Researcher: The target is dihydrofolate reductase from Actinomycetes.

Target sequence: MSNTTSSAGRRAASTSPERLGMIWAEAADRIIGKNGAMPWSLPEDLAHFKRTTLGHPVIMGRKTWESFPQKFRPLPERTNIVITRDVASHAELSAAGALPVVSPEEALKVARASSGAEEIWVIGGGEIYAAFAKQANLVVMTVINATPEGDTRSPELSPGWNKSMSEPDTGWLTSANGTKYRIEAWERTA

Starting minibinder: MKKKKVDKKSVNEMLFGIIMFEDPEDLKKMSKEELVRKFAKEYYGDDIELAEEMVELIYKNIKNL

Here is the predicted structure of the unmutated complex.
């Protein structure tokens, strides 16, 4: 049995409250993308993302949903909750396997009713991360050692957040493709 | 006539798909020929030549996951 089921470290204590996590990859200056695209390719991070979110509900905006290749959505073994105020699109989203909702509040209500809700994962984009930043108690981020241009940034973590894990402790991991990266977990107690 | 070249976008999409939908450890155990047959059947409508081109481009990525 592998003890690497979560890159955020060990599972929470047996009586821990529900975890509302945000997961992203960022480069220098907290850049997470430009026009919905990331300027790096990091298969190891994609595997980390899958391992972290598998079996849990995921909350995303419409742009993030549309960024997945059409034939590879919804993400399997996860309730895919898509926030959009465009109610006319909800039938199409449902037919494609998403659970469309109109607000962050409705997204959480649906997520809490879903399988695996002991952890709920916000997976982007920038506006969606901002909408949950005050409620989240866990952030798992991949830090890419690069300085791309971009127009979308991760939220700044307010006072009270503490880094609980870094892999490696110092320095960088190196992808098979040469990209340098590290994984950090940040936590706060509400 | 379909050109035999797979573009970068389709490579990135296939990597996304196999990582999200397959067990990477299972894929790492497969030979190139096994991967080509799997990809042709499951993703490319039995187009062996297109599947072979894709596998050639991503085999190293698969082995290093």
């Amino acid at each position: 049995m592998s003890n690497t089921t979560s890159s955020a470290g060990r599972r929470a204590a047996s009586t821990s409250p529900e975890r509302l996590g945000m997961i992203w990859a960022e480069a220098a200056d907290r850049i997470i993308g430009k026009n919905g695209a990331m300027p790096w390719s990091l298969p190891e991070d994609l595997a980390h993302f899958k391992r972290t979110t598998l079996g849990h509900p995921v909350i995303m905006g419409r742009k993030t949903w549309e960024s997945f290749p059409q034939k590879f959505r919804p993400l399997p073994e996860r309730t895919n909750i898509v926030i959009t105020r465009d109610v006319a699109s909800h039938a199409e989203l449902s037919a494609a396997g998403a659970l469309p909702v109109v607000s962050p509040e409705e997204a959480l209500k649906v997520a809490r009713a879903s399988s695996g809700a002991e952890e709920i994962w916000v997976i982007g984009g920038g506006e969606i991360y901002a909408a949950f930043a005050k409620q989240a108690n866990l952030v798992v981020m991949t830090v890419i050692n690069a300085t791309p241009e971009g127009d979308t940034r991760s939220p700044e973590l307010s006072p009270g957040w503490n880094k609980s894990m870094s892999e490696p402790d110092t320095g960088w991991l190196t992808s098979a493709n040469g990209t340098k990266y590290r994984i950090e977990a940040w936590e706060r107690t509400a | 006539m379909k050109k035999k070249k797979v573009d970068k976008k389709s490579v990135n999409e296939m990597l996304f798909g196999i990582i999200m939908f397959e067990d990477p450890e299972d894929l790492k155990k497969m030979s190139k020929e096994e991967l080509v047959r799997k990809f042709a059947k499951e993703y490319y409508g039995d187009d062996i030549e297109l599947a072979e081109e894709m596998v050639e481009l991503i085999y190293k990525n698969i082995k290093n996951l």

Modeller: All structures and binding outcomes here are computational predictions, and none has been measured.

Researcher: What does F21K/E22P/I48F do to the starting design?

Modeller: It is predicted to impair binding. The binder's Phe21, in helix 1, lies against target Phe72 and Pro76. Lys21 gives up that nonpolar contact and takes over the backbone hydrogen bond to target Lys50 from position 22, while Pro22 meets target Pro76 and Glu77. Position 48 stays off the interface. Contacts gained elsewhere may not repay the lost ring, and the start remains the baseline.

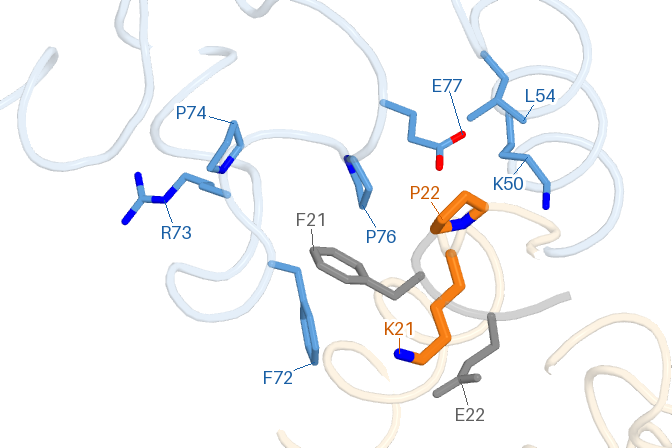
F21K and E22P near target Lys50, Phe72 and Pro76, with old side chains gray, new ones orange and target residues blue. Each close-up shows one of several predicted models, with close polar atoms joined by dashes; the discussion ignores those that don't recur across predictions.

Researcher: How about E13R/L65N?

Modeller: Predicted affinity decreases sharply. In the baseline, binder Glu13 rests on target Pro69, and the terminal Leu65 on target Pro43. The variant has no reliable docked position, so charge reversal and loss of a hydrophobic side chain are only candidate explanations.

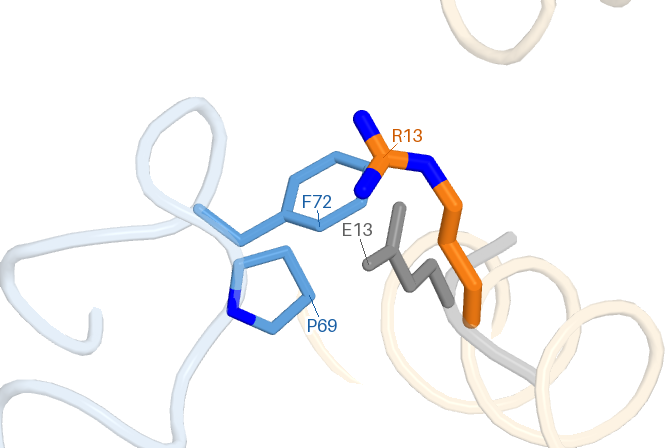
E13R beside target Pro69 and Phe72.

Researcher: And G17F/N64S?

Modeller: This is a much poorer predicted binder. Gly17, in binder helix 1, only grazes target Phe72. Phe17 makes fuller contact, but binder Tyr43 loses Phe72 and binder Met20 loses target Leu75, suggesting that the added ring crowds its neighbours. In helix 4, Ser64 trades contact with target Ala176 for a hydrogen bond to target Glu44.

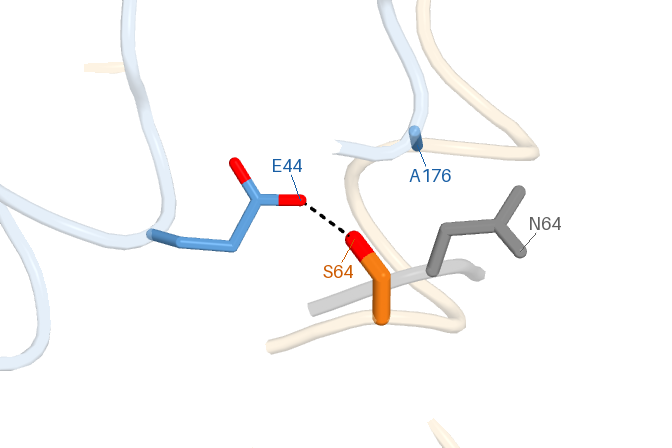
N64S with target Glu44 and Ala176.

Researcher: What happens with E13F/G17Y?

Modeller: The modelled interface deteriorates badly. Both substitutions put aromatic rings on helix 1, facing the target loop that holds Pro69 and Phe72. They may be too bulky, but the binder's placement is too uncertain to show that.

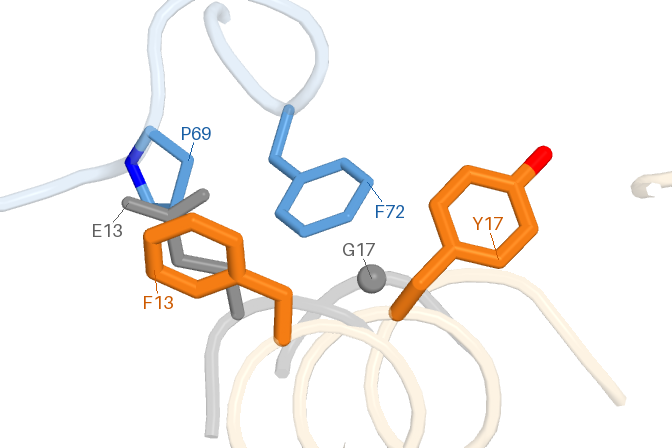
E13F and G17Y near target Pro69 and Phe72.

Researcher: What about E22R/Y43M/L65E?

Modeller: The combination is predicted to be very harmful. It alters binder Glu22, which has the backbone hydrogen bond to target Lys50, removes the helix 3 ring touching target Phe72, and puts a charge where the binder meets target Pro43. No trustworthy complex emerges to tell these effects apart.

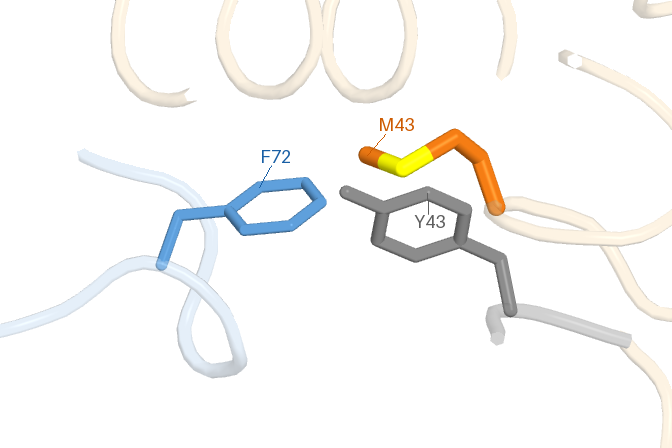
Y43M beside target Phe72.

Researcher: How does M14I/G17F fare?

Modeller: It is predicted to impair binding severely. Binder Met14 lays a flexible chain against target Phe72. Isoleucine branches close to the backbone, and Phe17 adds bulk nearby. Crowding is plausible, though the model cannot settle on an arrangement.

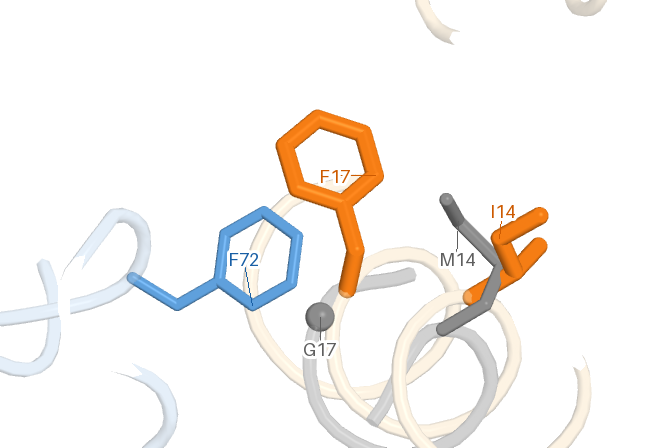
M14I and G17F around target Phe72.

Researcher: And G17S/M20V/D23E?

Modeller: Predicted affinity falls steeply. Binder Met20 reaches from helix 1 to target Leu46, Phe49, Lys50 and Leu75, a largely hydrophobic patch that valine may be too short to fill. Binder Asp23 only skims target Lys50. With no dependable pose, and position 17 also changed, the cause stays open.

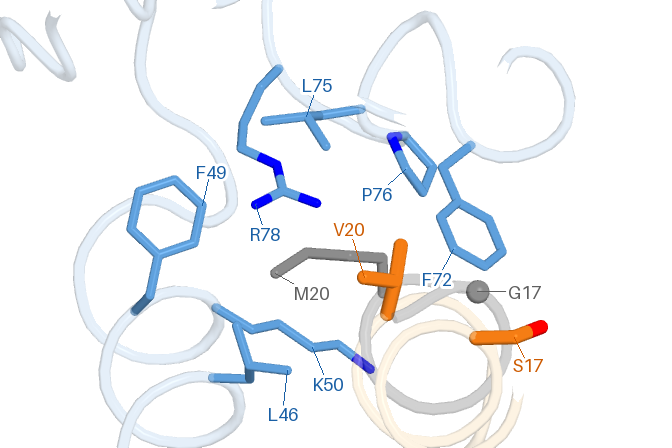
M20V and G17S near target Leu46, Phe49, Phe72 and Leu75.

Researcher: What does N12K/F21I give?

Modeller: A poorer predicted binder. The binder's Ile21 keeps target Phe72 but loses Pro76, perhaps because it lacks the ring's reach. Position 12 stays peripheral, shifting from a faint contact with target Ser41 to one with target Met38.

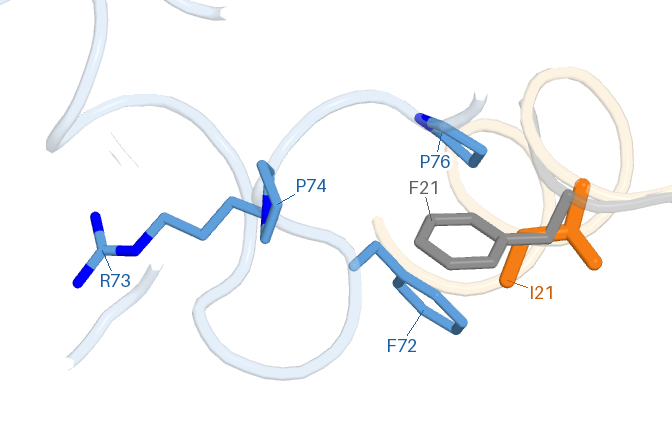
F21I beside target Phe72 and Pro76.

Researcher: What about N12Q/F16M/E22H?

Modeller: The modelled interface deteriorates. Phe16, in binder helix 1, nestles among target Leu46, Phe68, Pro69, Phe72 and Leu75. Met16 retains only Leu46 and Phe68, suggesting that this hollow suits a broad ring better than a slender chain. Binder Gln12 still hardly meets target Ser41, and His22 preserves the backbone hydrogen bond to target Lys50.

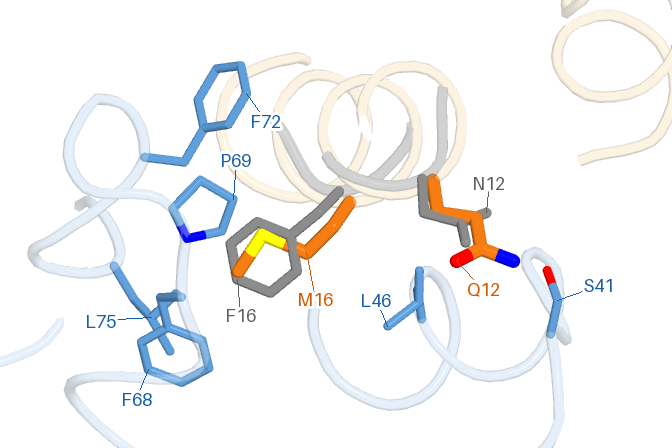
F16M and N12Q with target Ser41, Leu46, Phe68 and Phe72.

Researcher: How does E13A/F21M/P24K compare?

Modeller: It is predicted to be harmful. Binder Ala13 still touches target Pro69, and Met21 still reaches target Phe72 and Pro76. At binder position 24, in helix 2, a proline that brushes target Lys50 becomes a lysine close to target Arg51. Repulsion between those positive charges may contribute.

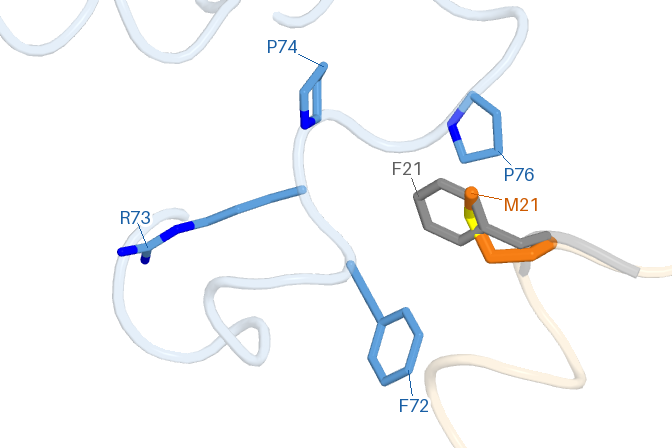
F21M beside target Phe72 and Pro76.

Researcher: And G17K/F21I/E22N?

Modeller: Predicted affinity decreases greatly. Binder Lys17 touches target Phe72 but brings its charge near target Lys71, and binder Tyr43 again loses Phe72. Ile21 misses target Pro76 as before, while Asn22 keeps the backbone hydrogen bond. Repulsion and crowding may outweigh new contacts at binder Pro24 and Asn64.

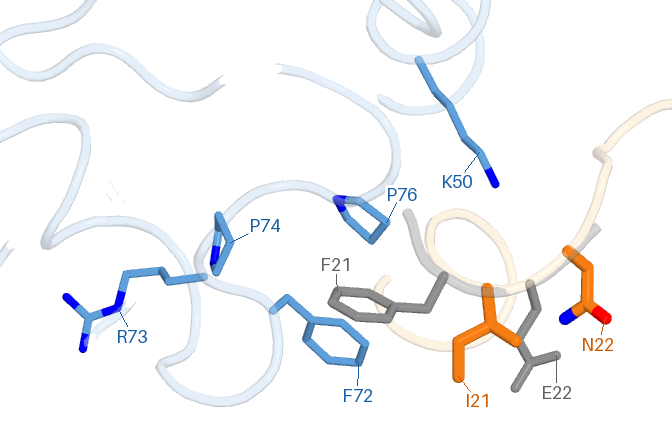
F21I and E22N near target Lys50, Phe72 and Pro76.

Researcher: What happens with P24I/N61S?

Modeller: The modelled interface improves, and this variant becomes the baseline. Binder Ile24 settles against target Ala47, a small nonpolar surface suited to a hydrophobic partner. In binder helix 4, Ser61 sits against target Pro43, which Asn61 scarcely reaches. Both extend the interface along the same target helix, and either could be responsible.

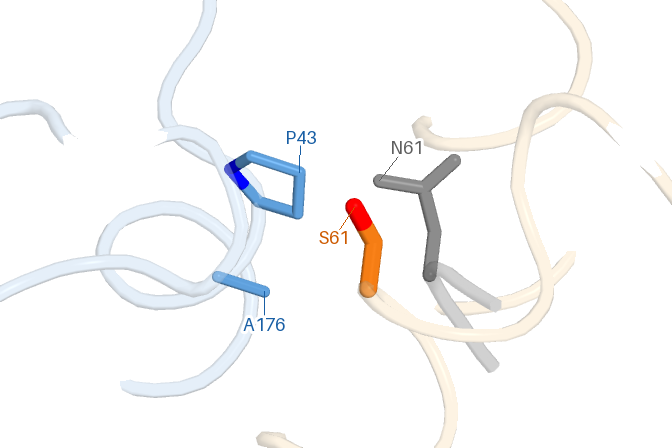
N61S near target Pro43 and Ala176.

Researcher: What does I19Q/E22Q do to that baseline?

Modeller: It is predicted to be very harmful. Ile19, in binder helix 1, covers target Pro43, Leu46 and Ala47, and, like binder Glu22, has a backbone hydrogen bond to target Lys50. A polar amide probably suits that nonpolar surface poorly, but the variant docks too uncertainly to confirm it.

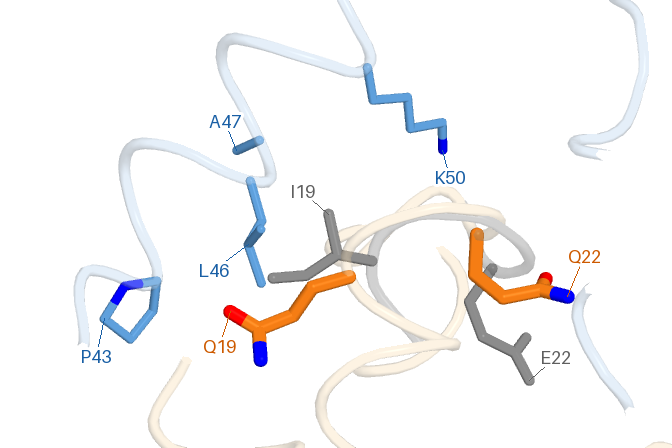
I19Q and E22Q with target Pro43, Leu46, Ala47 and Lys50.

Researcher: How about K29S/L50F/S61D?

Modeller: It is a better predicted binder and becomes the baseline, retaining Ile24. Binder Asp61 touches target Pro43 just as serine does. Binder positions 29, in helix 2, and 50, in helix 4, make no persistent target contact before or after. The contacts do not explain this gain.

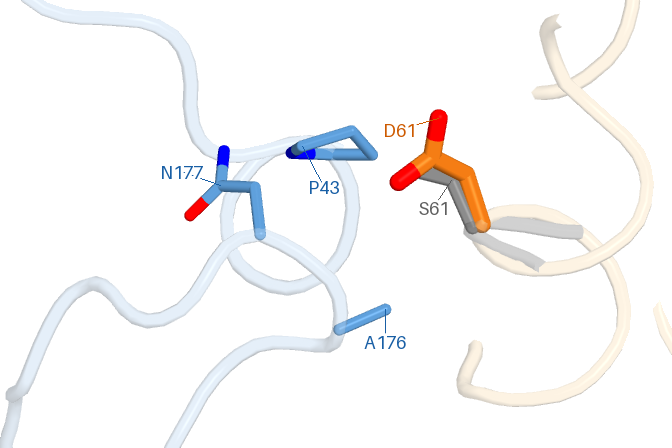
S61D near target Pro43, Ala176 and Asn177.

Researcher: And Y43F/N64H/L65E?

Modeller: The modelled interface deteriorates markedly. Binder Phe43 keeps target Phe72. His64 keeps target Ala176 but loses the hydrogen bond that this baseline's Asn64 makes to target Glu44. Binder Leu65 covers target Pro43 and Ala47, whereas Glu65 hardly reaches them, and binder Ile24 loses Ala47 too. A carboxylate seems ill suited to this nonpolar spot beside an acidic residue.

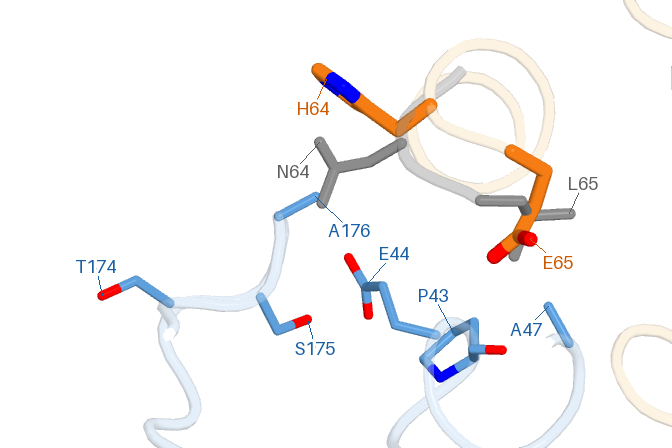
L65E and N64H near target Pro43, Glu44, Ala47 and Ala176.

Researcher: What does F16V/F21M do?

Modeller: It is predicted to impair binding substantially. Binder Val16 leaves the hydrophobic hollow nearly empty, only brushing target Leu46, and Met21 holds target Phe72 without Pro76. Binder Met20 also loses its contact with target Lys50, and binder Lys28 approaches the like charge of target Arg51. Losing both rings probably loosens the fit of helix 1.

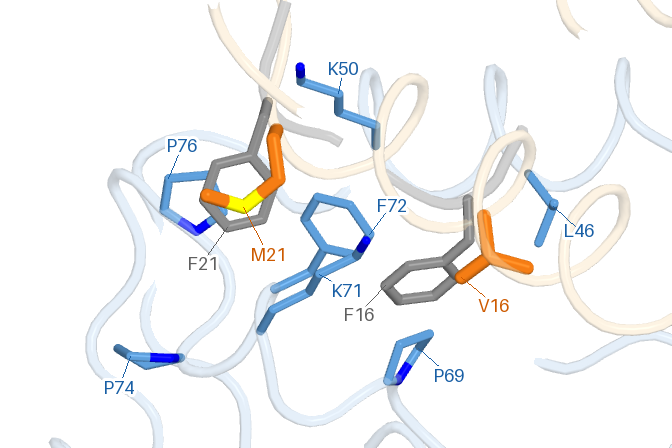
F16V and F21M near target Leu46, Phe72 and Pro76.

Researcher: How does I19V/K60M/N64V fare?

Modeller: Predicted affinity decreases. The shorter binder Val19 keeps target Leu46 and the backbone hydrogen bond to Lys50, but loses Pro43 and Ala47. Binder Phe16 and Met20 both slip off target Leu46. Binder Val64 touches target Glu44 and Ala176 without a hydrogen bond, and Met60 loses a marginal contact with Ala176. Thinner packing and the missing bond may both matter.

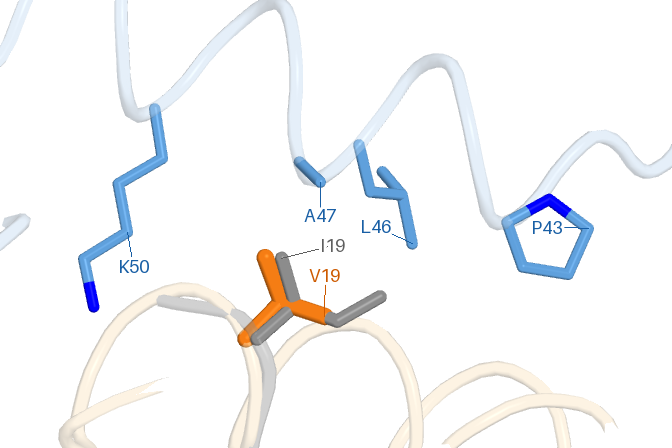
I19V with target Pro43, Leu46, Ala47 and Lys50.

Researcher: What about G17S/F21G/I24A?

Modeller: It is a far poorer predicted binder. Binder Gly21 has no side chain to cover target Phe72 and Pro76, and Ala24 falls short of target Ala47. Binder Ser17 and Met20 now meet Phe72, but binder Glu13, Met20 and Tyr43 lose target Pro69, Leu75 and Phe72, respectively. The smaller residues at 21 and 24 appear to give up useful surface.

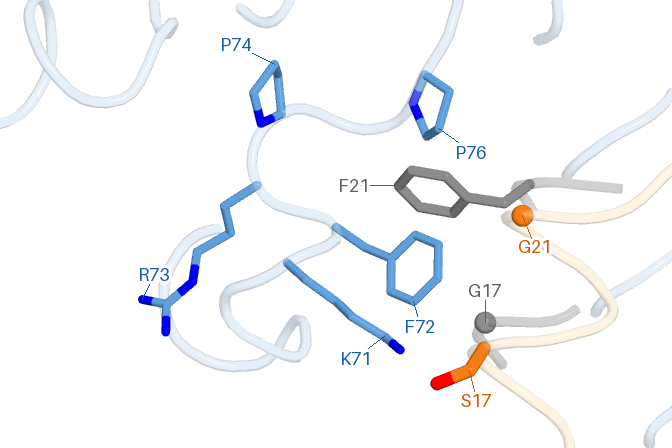
F21G and G17S near target Phe72 and Pro76.

Researcher: Which design comes out best overall?

Modeller: The one carrying P24I/K29S/L50F/N61D, a much better predicted binder than the start, with a confidently modelled interface.

Its sequence is: MKKKKVDKKSVNEMLFGIIMFEDIEDLKSMSKEELVRKFAKEYYGDDIEFAEEMVELIYKDIKNL

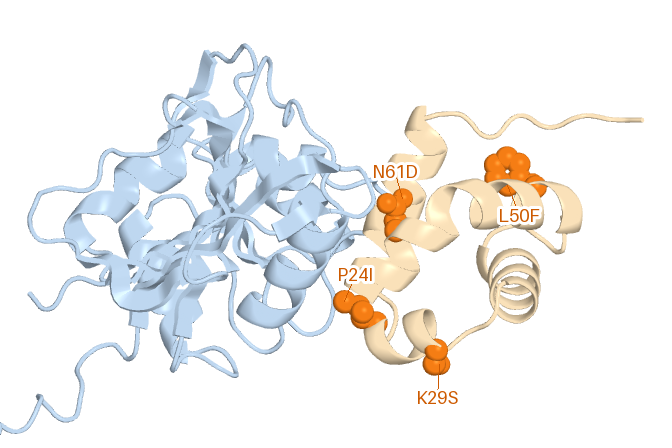
The whole final complex, with the target pale blue, the binder pale orange and side chains that differ from the start as orange spheres.

Researcher: What does this target want from a binder?

Modeller: Every variant combines substitutions, so individual preferences are inferences. The predictions favor a hydrophobic face on binder helix 1: an aromatic Phe16 in the hollow around target Leu46, Phe68 and Leu75, a long Met20 reaching target Phe49, Ile19 across target Pro43 and Ala47, and Phe21 spanning target Phe72 and Pro76. Binder Met14 and Tyr43 also border Phe72 in the starting design, and every variant replacing nearby Gly17 fares much worse, even with serine.

Around that core, they favor nonpolar binder Ile24 and Leu65 against target Ala47, a small polar or acidic residue at binder position 61 beside target Pro43, Asn64 hydrogen bonding to target Glu44, and backbone hydrogen bonds from binder positions 19 and 22 to target Lys50. They disfavor shrinking the core side chains, making binder positions 19 or 65 polar, and placing positive charges near target Arg51 or Lys71.